The target is a DUF3489 domain-containing protein from Alphaproteobacteria.

Target sequence: MSTTESTSSVRPKPSSKLGIVLALLEKPQGASLAELVEVTGWLPHTTRAALTSLRKRGCAVVSEKAEGGGASVYRVRAEAA

Starting minibinder sequence: QRIRRYGNLFEIFFDWKGMPNITAYIMLEKDGVLFDAKNYKLIERMLSEKEQDEMIEYAFDLLIYRFFVHF

Modelled complex:
């Protein structure tokens, strides 16, 4: 049995804003951009960039269109098994 | 496209999907991120959410794969 490789080699501190974003995305329901903006206090485009930064660090951040064509919901897909 | 570096802040100049002369600012930190763009209010009005995500990703990809900057 091979060792499961960590999905995050550079995980932000849980107390940091980026860490808070990651924690929200790890919830099954995920988070909208508006929710992420509210908890961080960042500008919307900075908040979008945080999602991109996490993805470039190896987090499987995905976006899903809300039903009815509303705002996208973002979450981290569990890829480790 | 071209890049200027000021410590851990990167200023990137690029064209994207027919939108010329985009200037983006990316700061890379262990526990954070900063992203801004010159005239982002105009960009925000012209682009959908998906397109905004794609443009930001393109800017990060330029850092990583064209200019070999690591997170």
């Amino acid at each position: 049995m091979s060792t499961t490789e960590s999905t995050s080699s550079v995980r932000p501190k849980p107390s940091s804003k980026l860490g808070i974003v990651l924690a929200l995305l790890e919830k099954p329901q995920g988070a909208s951009l508006a929710e992420l903006v509210e908890v961080t206090g960042w500008l919307p485009h900075t908040t979008r960039a945080a999602l991109t930064s996490l993805r470039k660090r190896g987090c499987a951040v995905v976006s899903e269109k809300a039903e009815g064509g509303g705002a996208s919901v973002y979450r981290v897909r569990a890829e480790a098994a | 496209q071209r890049i200027r570096r000021y410590g851990n802040l990167f200023e990137i100049f690029f064209d994207w999907k027919g939108m010329p002369n985009i200037t983006a600012y990316i700061m890379l930190e262990k526990d954070g991120v900063l992203f801004d763009a010159k005239n982002y209010k105009l960009i925000e009005r012209m682009l959908s959410e998906k397109e905004q995500d794609e443009m930001i990703e393109y800017a990060f990809d330029l850092l990583i794969y064209r200019f070999f900057v690591h997170f």

Every structure and every verdict on binding here comes from computation, with no experimental measurement behind it.

## Round 1: E57Q

Is the swap E57Q an upgrade on the starting binder, our first parent sequence?

Prediction: No, more of a sidegrade, so the parent sequence stays.

Glu57, in the binder's second helix, rests against target Thr52 and Lys56 and forms salt bridges with Arg55 and Lys56. Glutamine is similar in size but neutral, and only grazes Thr52 and Lys56. These particular salt bridges seem to add little.

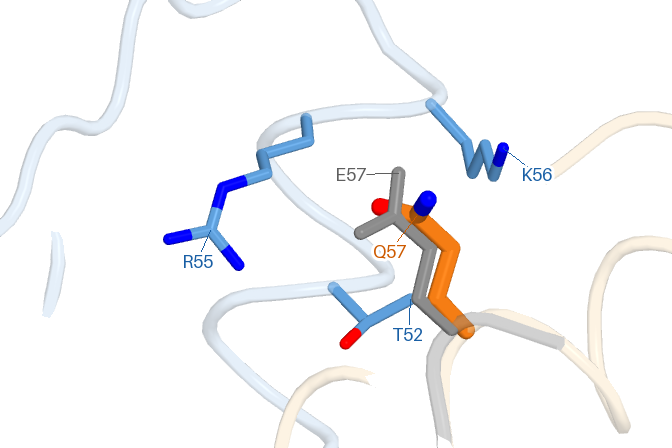
E57Q beside target Thr52, Arg55 and Lys56, with the old side chain gray, the new one orange and target residues blue. Throughout, dashed lines are the polar contacts of just the one model drawn; the text goes by what most predictions agree on, which may be fewer bonds.

## Round 2: D61E

True or false: the D61E variant would outperform the parent sequence in modelled binding.

Prediction: False, the two would roughly tie, and the swap is not kept.

One helical turn along, binder Asp61 also forms a salt bridge with target Lys56. Glutamate is one carbon longer and preserves both the charge and the bridge, suggesting some freedom in side-chain length.

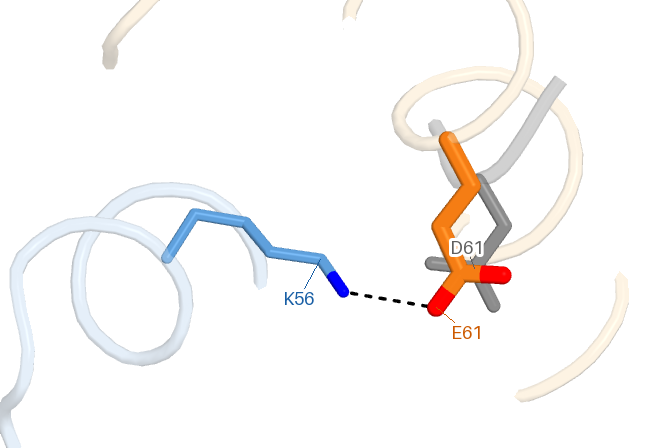
D61E beside target Lys56.

## Round 3: G32P

True or false: G32P would boost the binder's computed affinity.

Prediction: False; expected affinity stays about level, and glycine remains.

Gly32, in the binder's fourth strand, only brushes target Leu18 and Arg57. Proline restricts the backbone and makes no lasting contact, while neighbouring binder Asp31 lets go of target Lys13. Binder Phe35 gains a backbone hydrogen bond to target His45, which may offset the loss.

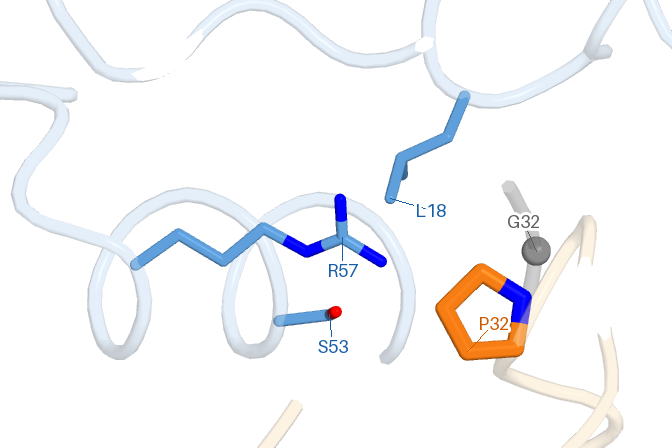
G32P with target Leu18, Ser53 and Arg57.

## Round 4: D36A

Suppose the budget covers only variants predicted to improve binding. Does D36A qualify?

Prediction: It qualifies; modelled binding goes up, and D36A enters the parent sequence.

Binder Asp36, also in the fourth strand, hydrogen-bonds to target His45. Alanine gives up that bond and lightly touches His45 and Thr46. Around it, however, binder Leu34 meets target Trp42, binder Tyr40 meets target Leu43, and the backbone of binder Ala37 bonds to His45. The smaller side chain may let this stretch settle differently, outweighing hydrogen bonds lost from binder residues 29 to 31.

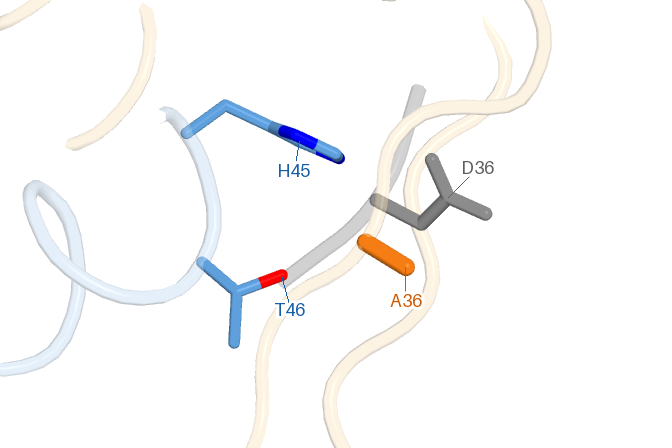
D36A beside target His45 and Thr46.

## Round 5: I56K

Is I56K an upgrade?

Prediction: No, a severe downgrade, so isoleucine stays.

Ile56, in the binder's second helix, nestles against target Arg48, Ala49 and Thr52. With lysine, the binder cannot be reliably placed on the target. A likely reason is that a positive charge replaces a greasy contact right beside the positive Arg48.

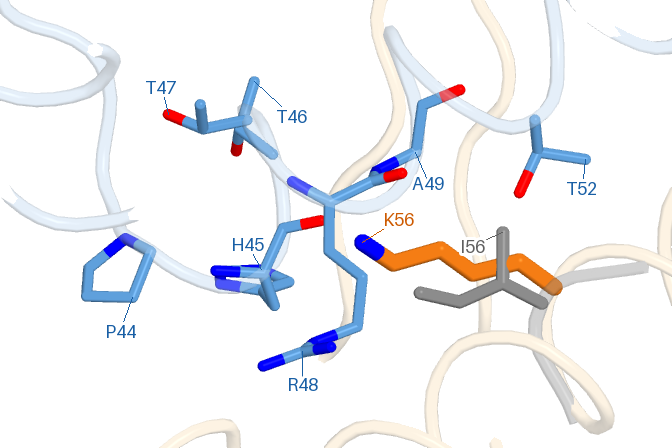
I56K laid onto the parent's pose, near target His45, Arg48, Ala49 and Thr52.

## Round 6: F71Y

True or false: F71Y would beat the parent sequence in modelled binding.

Prediction: False, it would fall far behind, and it is set aside.

Phe71, at the binder's C-terminus, lies against target Lys56 and makes a backbone hydrogen bond to Arg57. Tyrosine, which adds a hydroxyl, touches both residues but lacks that bond. Binder Leu34 also leaves target Trp42, while binder residues 29 to 31 regain hydrogen bonds. This mixed exchange does not readily explain so large a drop.

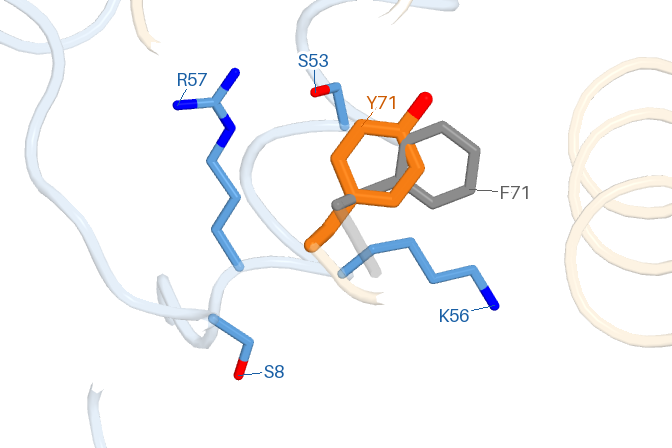
F71Y near target Ser53, Lys56 and Arg57, with the old binder laid onto the new pose.

## Round 7: F60M

True or false: F60M would raise the predicted affinity.

Prediction: False; computed affinity holds about steady, and the parent sequence is unchanged.

From the second helix, binder Phe60 covers target Ala49, Thr52, Ser53 and Lys56. Methionine keeps only Ala49 and Thr52. A flexible hydrophobic chain apparently can stand in for the ring, perhaps helped by a new contact between binder Ile43 and target His45.

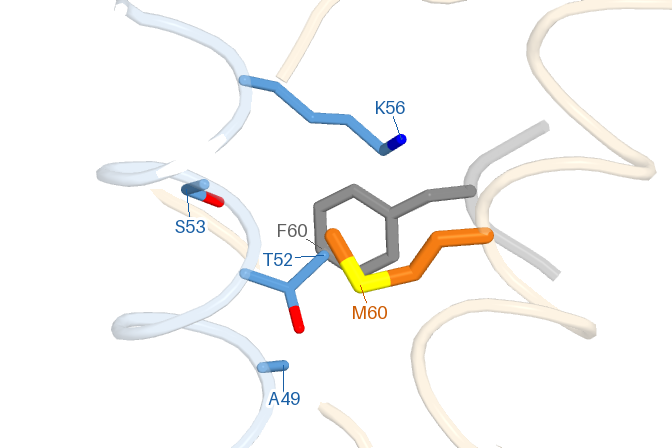
F60M with target Ala49, Thr52, Ser53 and Lys56.

## Round 8: E44L/Q52A/E57K

If only predicted gains in binding earn funding, does E44L/Q52A/E57K qualify?

Prediction: It doesn't; modelled binding falls sharply, and none of the swaps is kept.

In the parent sequence, Glu44 hydrogen-bonds to the backbone of target His45, Gln52 skims target Arg48, and Glu57 pairs with target Lys56. The variant has no dependable bound arrangement. Neutralizing position 57 is tolerated in round 1, but reversing its charge could repel Lys56. With three swaps together, the blame cannot be assigned.

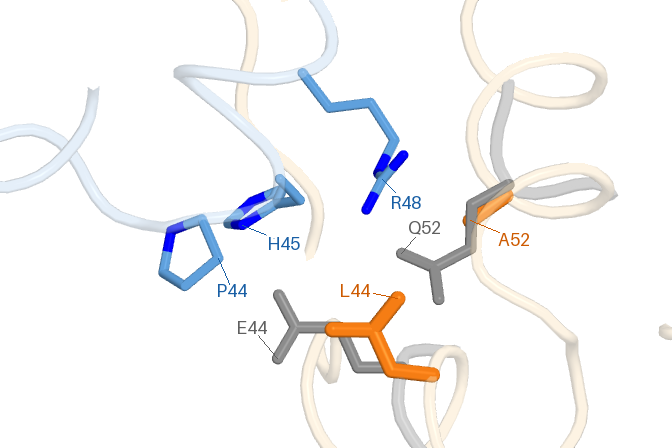
E44L/Q52A laid onto the parent's pose, beside target Pro44, His45 and Arg48.

## Round 9: D61Q

Does D61Q count as an upgrade?

Prediction: No, a downgrade, so aspartate stays.

The salt bridge from binder Asp61 to target Lys56 dwindles to a faint touch with glutamine, and binder Glu49 loses its bridge to target Arg48. Since the similarly sized glutamate is tolerated in round 2, negative charge looks like the important feature at position 61.

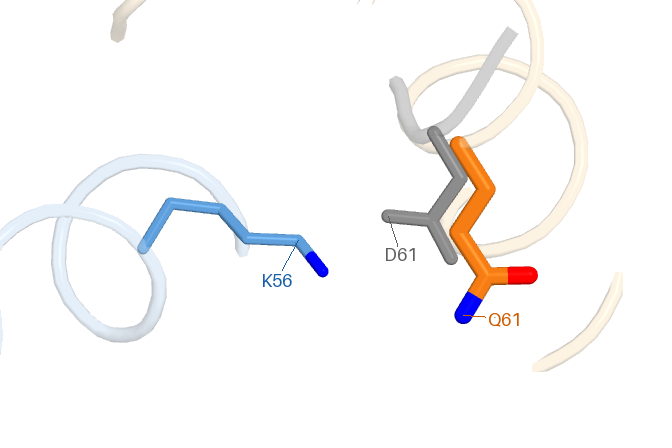
D61Q beside target Lys56.

## Round 10: F71E

True or false: F71E would outperform the parent sequence in computed binding.

Prediction: False, it would underperform badly, and it is dropped.

Binder Phe71 engages target Lys56 and Arg57, so a negative side chain might seem a natural partner. Yet glutamate finds no stable contact with the target. The ring probably offers a surface for the long carbon chain of Lys56 that a charge at this free end cannot replace.

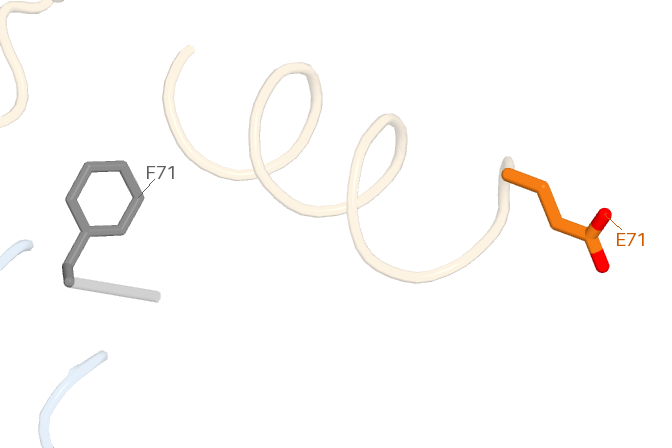
F71E with the old binder laid onto the new pose and no target residue near enough to draw.

## Round 11: F35K

True or false: F35K would boost the modelled affinity.

Prediction: False; expected affinity goes down, and phenylalanine stays.

Phe35, in the binder's fourth strand, presses against target His45 and Ala49 while its backbone hydrogen-bonds to Thr46. Lysine retains only a glancing contact with His45. A flexible, charged chain seems a poor substitute for a broad nonpolar ring on this patch.

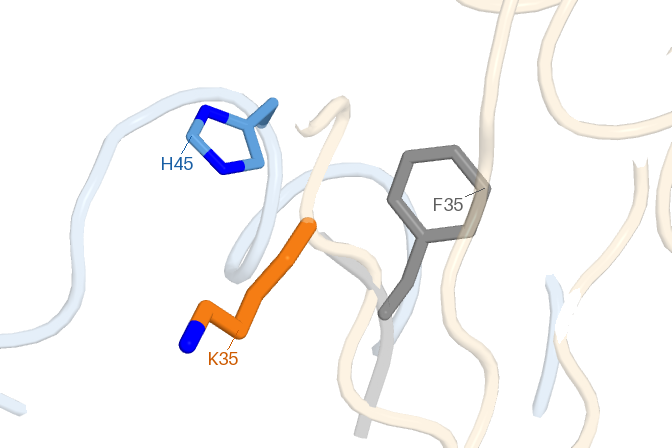
F35K near target His45, with the old binder laid onto the new pose.

## Round 12: L34K/E49R/D53P

With money only for predicted improvements in binding, does L34K/E49R/D53P make the cut?

Prediction: It doesn't; computed binding drops steeply, and the parent sequence stands.

Binder Leu34 leans on target Trp42, while binder Glu49 and Asp53 both form salt bridges with target Arg48. The variant yields no trustworthy complex. Each swap is suspect: lysine charges a hydrophobic contact, arginine faces a like charge, and proline interrupts the second helix. This round cannot separate them.

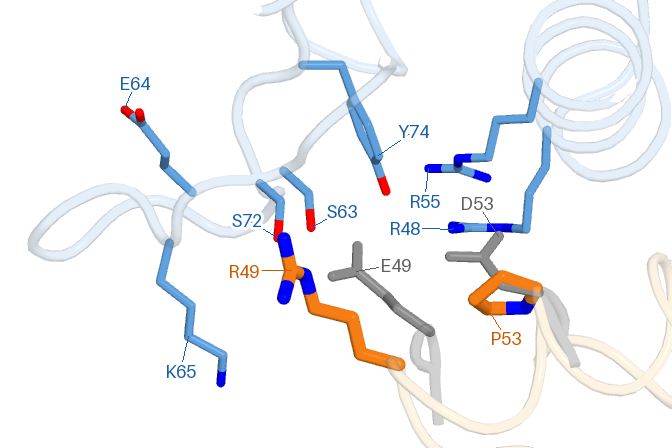
E49R/D53P laid onto the parent's pose, near target Arg48, Arg55, Ser72 and Tyr74.

## Round 13: F35H

Is F35H an upgrade?

Prediction: No, a downgrade, and it is not carried forward.

Histidine keeps a ring at binder position 35, but a smaller, more polar one. Like lysine, it merely brushes target His45 and loses phenylalanine's contacts with Ala49 and Thr46. Together, the two swaps suggest that nonpolar bulk matters here.

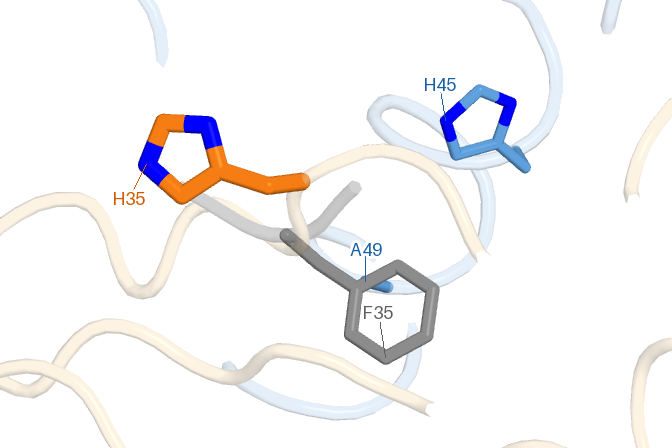
F35H beside target His45 and Ala49.

## Round 14: D53P

True or false: D53P alone would surpass the parent sequence in modelled binding.

Prediction: False, it would do far worse, so aspartate remains.

Proline cannot make binder Asp53's salt bridge to target Arg48, and it lacks the backbone amide hydrogen that a helix relies on. No convincing complex emerges. This swap could account for round 12 by itself, though lost charge and helix distortion remain entangled.

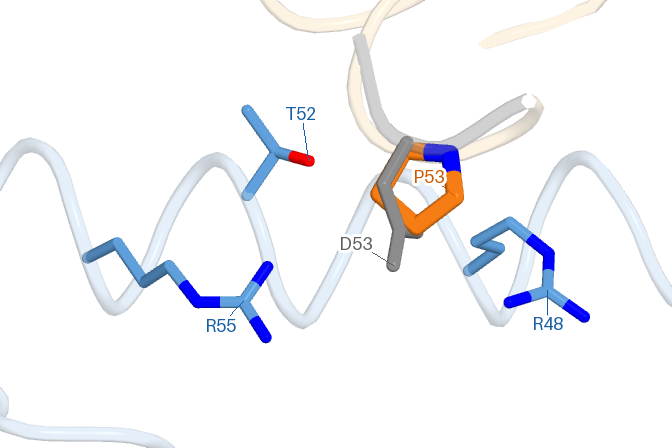
D53P laid onto the parent's pose, near target Arg48, Thr52 and Arg55.

## Round 15: F35Q/E44T/F60E

True or false: F35Q/E44T/F60E would increase the computed affinity.

Prediction: False; expected affinity plunges, and all three swaps are discarded.

Binder Phe35 and Phe60 both cover target Ala49, and binder Glu44 bonds to the backbone of target His45. With both rings replaced by polar chains and position 44 shortened, the binder's placement becomes uncertain. Lost hydrophobic cover is a plausible cause, although no single swap is isolated.

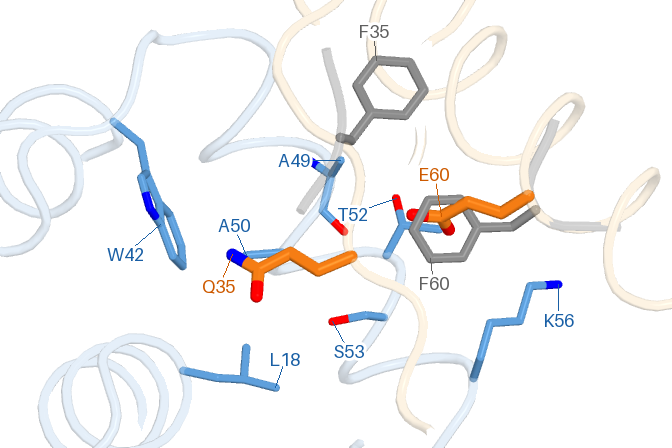
F35Q/F60E laid onto the parent's pose, near target Trp42, Ala49, Thr52 and Lys56.

## Round 16: V33A/A36V/I56V

The budget is reserved for better predicted binding. Does V33A/A36V/I56V qualify?

Prediction: It doesn't; modelled binding goes down, and the parent sequence is retained.

Binder positions 33 and 36 touch the target only lightly, before and after. At position 56, valine is one carbon smaller than isoleucine and keeps target Arg48 and Ala49 but loses Thr52. Looser packing may contribute, but so may the strand swaps, since nearby binder Leu34 and Ala37 lose their contacts with target Trp42 and His45.

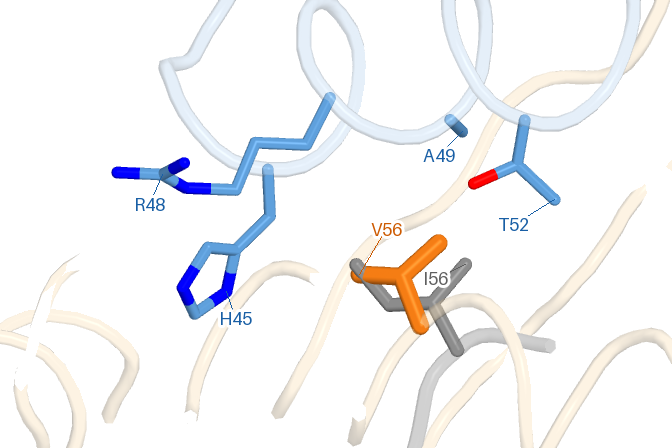
I56V with target His45, Arg48, Ala49 and Thr52.

## Round 17: A36D/F60M/F71Y

Is A36D/F60M/F71Y an upgrade?

Prediction: Yes, an upgrade, and all three swaps enter the parent sequence, undoing D36A.

Where alanine only grazes the target, binder Asp36 touches target Leu43 and His45 and restores the His45 hydrogen bond. Binder Met60 keeps target Ala49 and Thr52 but releases Ser53 and Lys56. Binder Tyr71 rests on Ser53 in place of Lys56 and retains the backbone bond to target Arg57.

Alone, F60M ties and F71Y does far worse, while removing Asp36 helps in round 4. Perhaps methionine leaves room for tyrosine at Ser53, but that pair is never tested with Ala36. A swap's value evidently depends on the surrounding sequence.

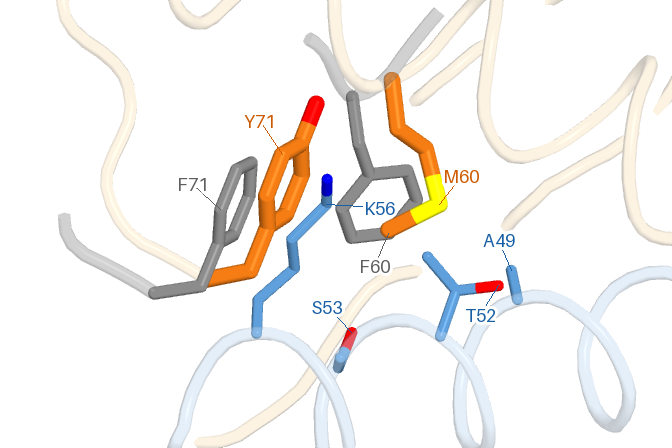
F60M/F71Y with target Ala49, Thr52, Ser53 and Lys56.

## Round 18: D61M

True or false: D61M would outperform this parent sequence in computed binding.

Prediction: False, it would trail by a wide margin, and aspartate stays.

Methionine has no charge to sustain binder Asp61's salt bridge with target Lys56, and no reliable bound structure results. With glutamate tolerated and both neutral replacements losing ground, the case for an acid here grows stronger.

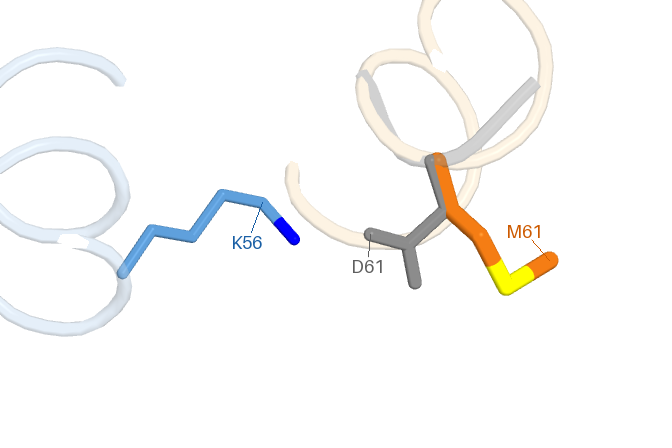
D61M beside target Lys56.

## Round 19: E49L

True or false: E49L would boost the predicted affinity.

Prediction: True, computed affinity goes up, and E49L is kept.

Glu49, in the binder's second helix, forms a salt bridge with target Arg48 and a hydrogen bond with Ser72. Leucine surrenders both and scarcely reaches Arg48, so its own contacts do not explain the gain. Elsewhere, binder Asp31 picks up target Pro12 and Lys13, and binder Leu34 returns to target Trp42, though other contacts fade. The benefit may be indirect, with binder Asp53 still answering the charge of Arg48.

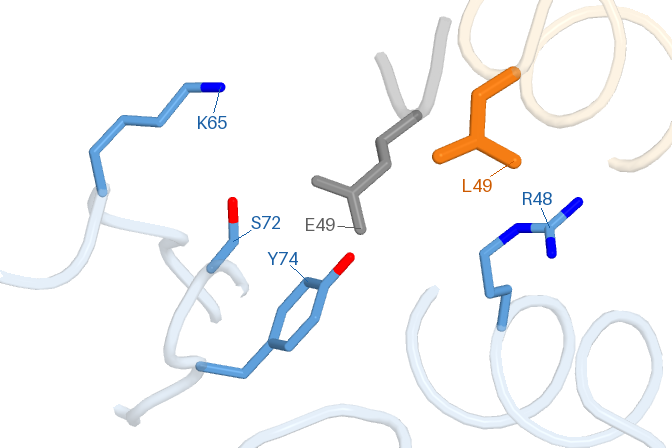
E49L with target Arg48, Lys65, Ser72 and Tyr74.

## What the target wants

The best design overall is: QRIRRYGNLFEIFFDWKGMPNITAYIMLEKDGVLFDAKNYKLIERMLSLKEQDEMIEYAMDLLIYRFFVHY

It differs from the start by E49L/F60M/F71Y and is predicted to bind far better, with a confidently modelled interface.

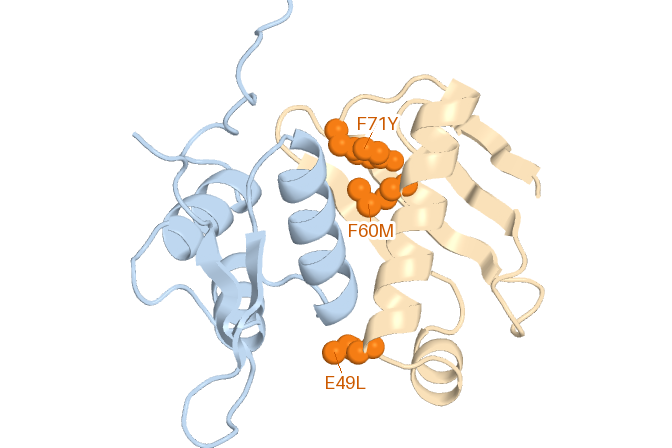
The whole final complex, with the target pale blue, the binder pale orange and the E49L/F60M/F71Y side chains as orange spheres.

The predictions favor hydrophobic cover along the target's helix from His45 to Lys56. On the binder, that means a large nonpolar ring at 35 over target His45 and Ala49, isoleucine at 56 against Ala49, and methionine or phenylalanine at 60 near Thr52. Binder position 71 favors an aromatic residue beside target Ser53, Lys56 and Arg57, with tyrosine succeeding only alongside binder Asp36 and Met60. Binder Tyr40 and Ile64 add packing but are untested.

They also favor acids in particular places: at binder position 61 facing target Lys56, and probably at 53 facing target Arg48, although only proline is tried there. Other salt bridges look dispensable, since binder position 57 tolerates glutamine and 49 does better with leucine.

The predictions argue against polar or charged replacements at binder position 35, lysine at 56, glutamate at 71, neutral residues at 61 and proline at 53 in the second helix.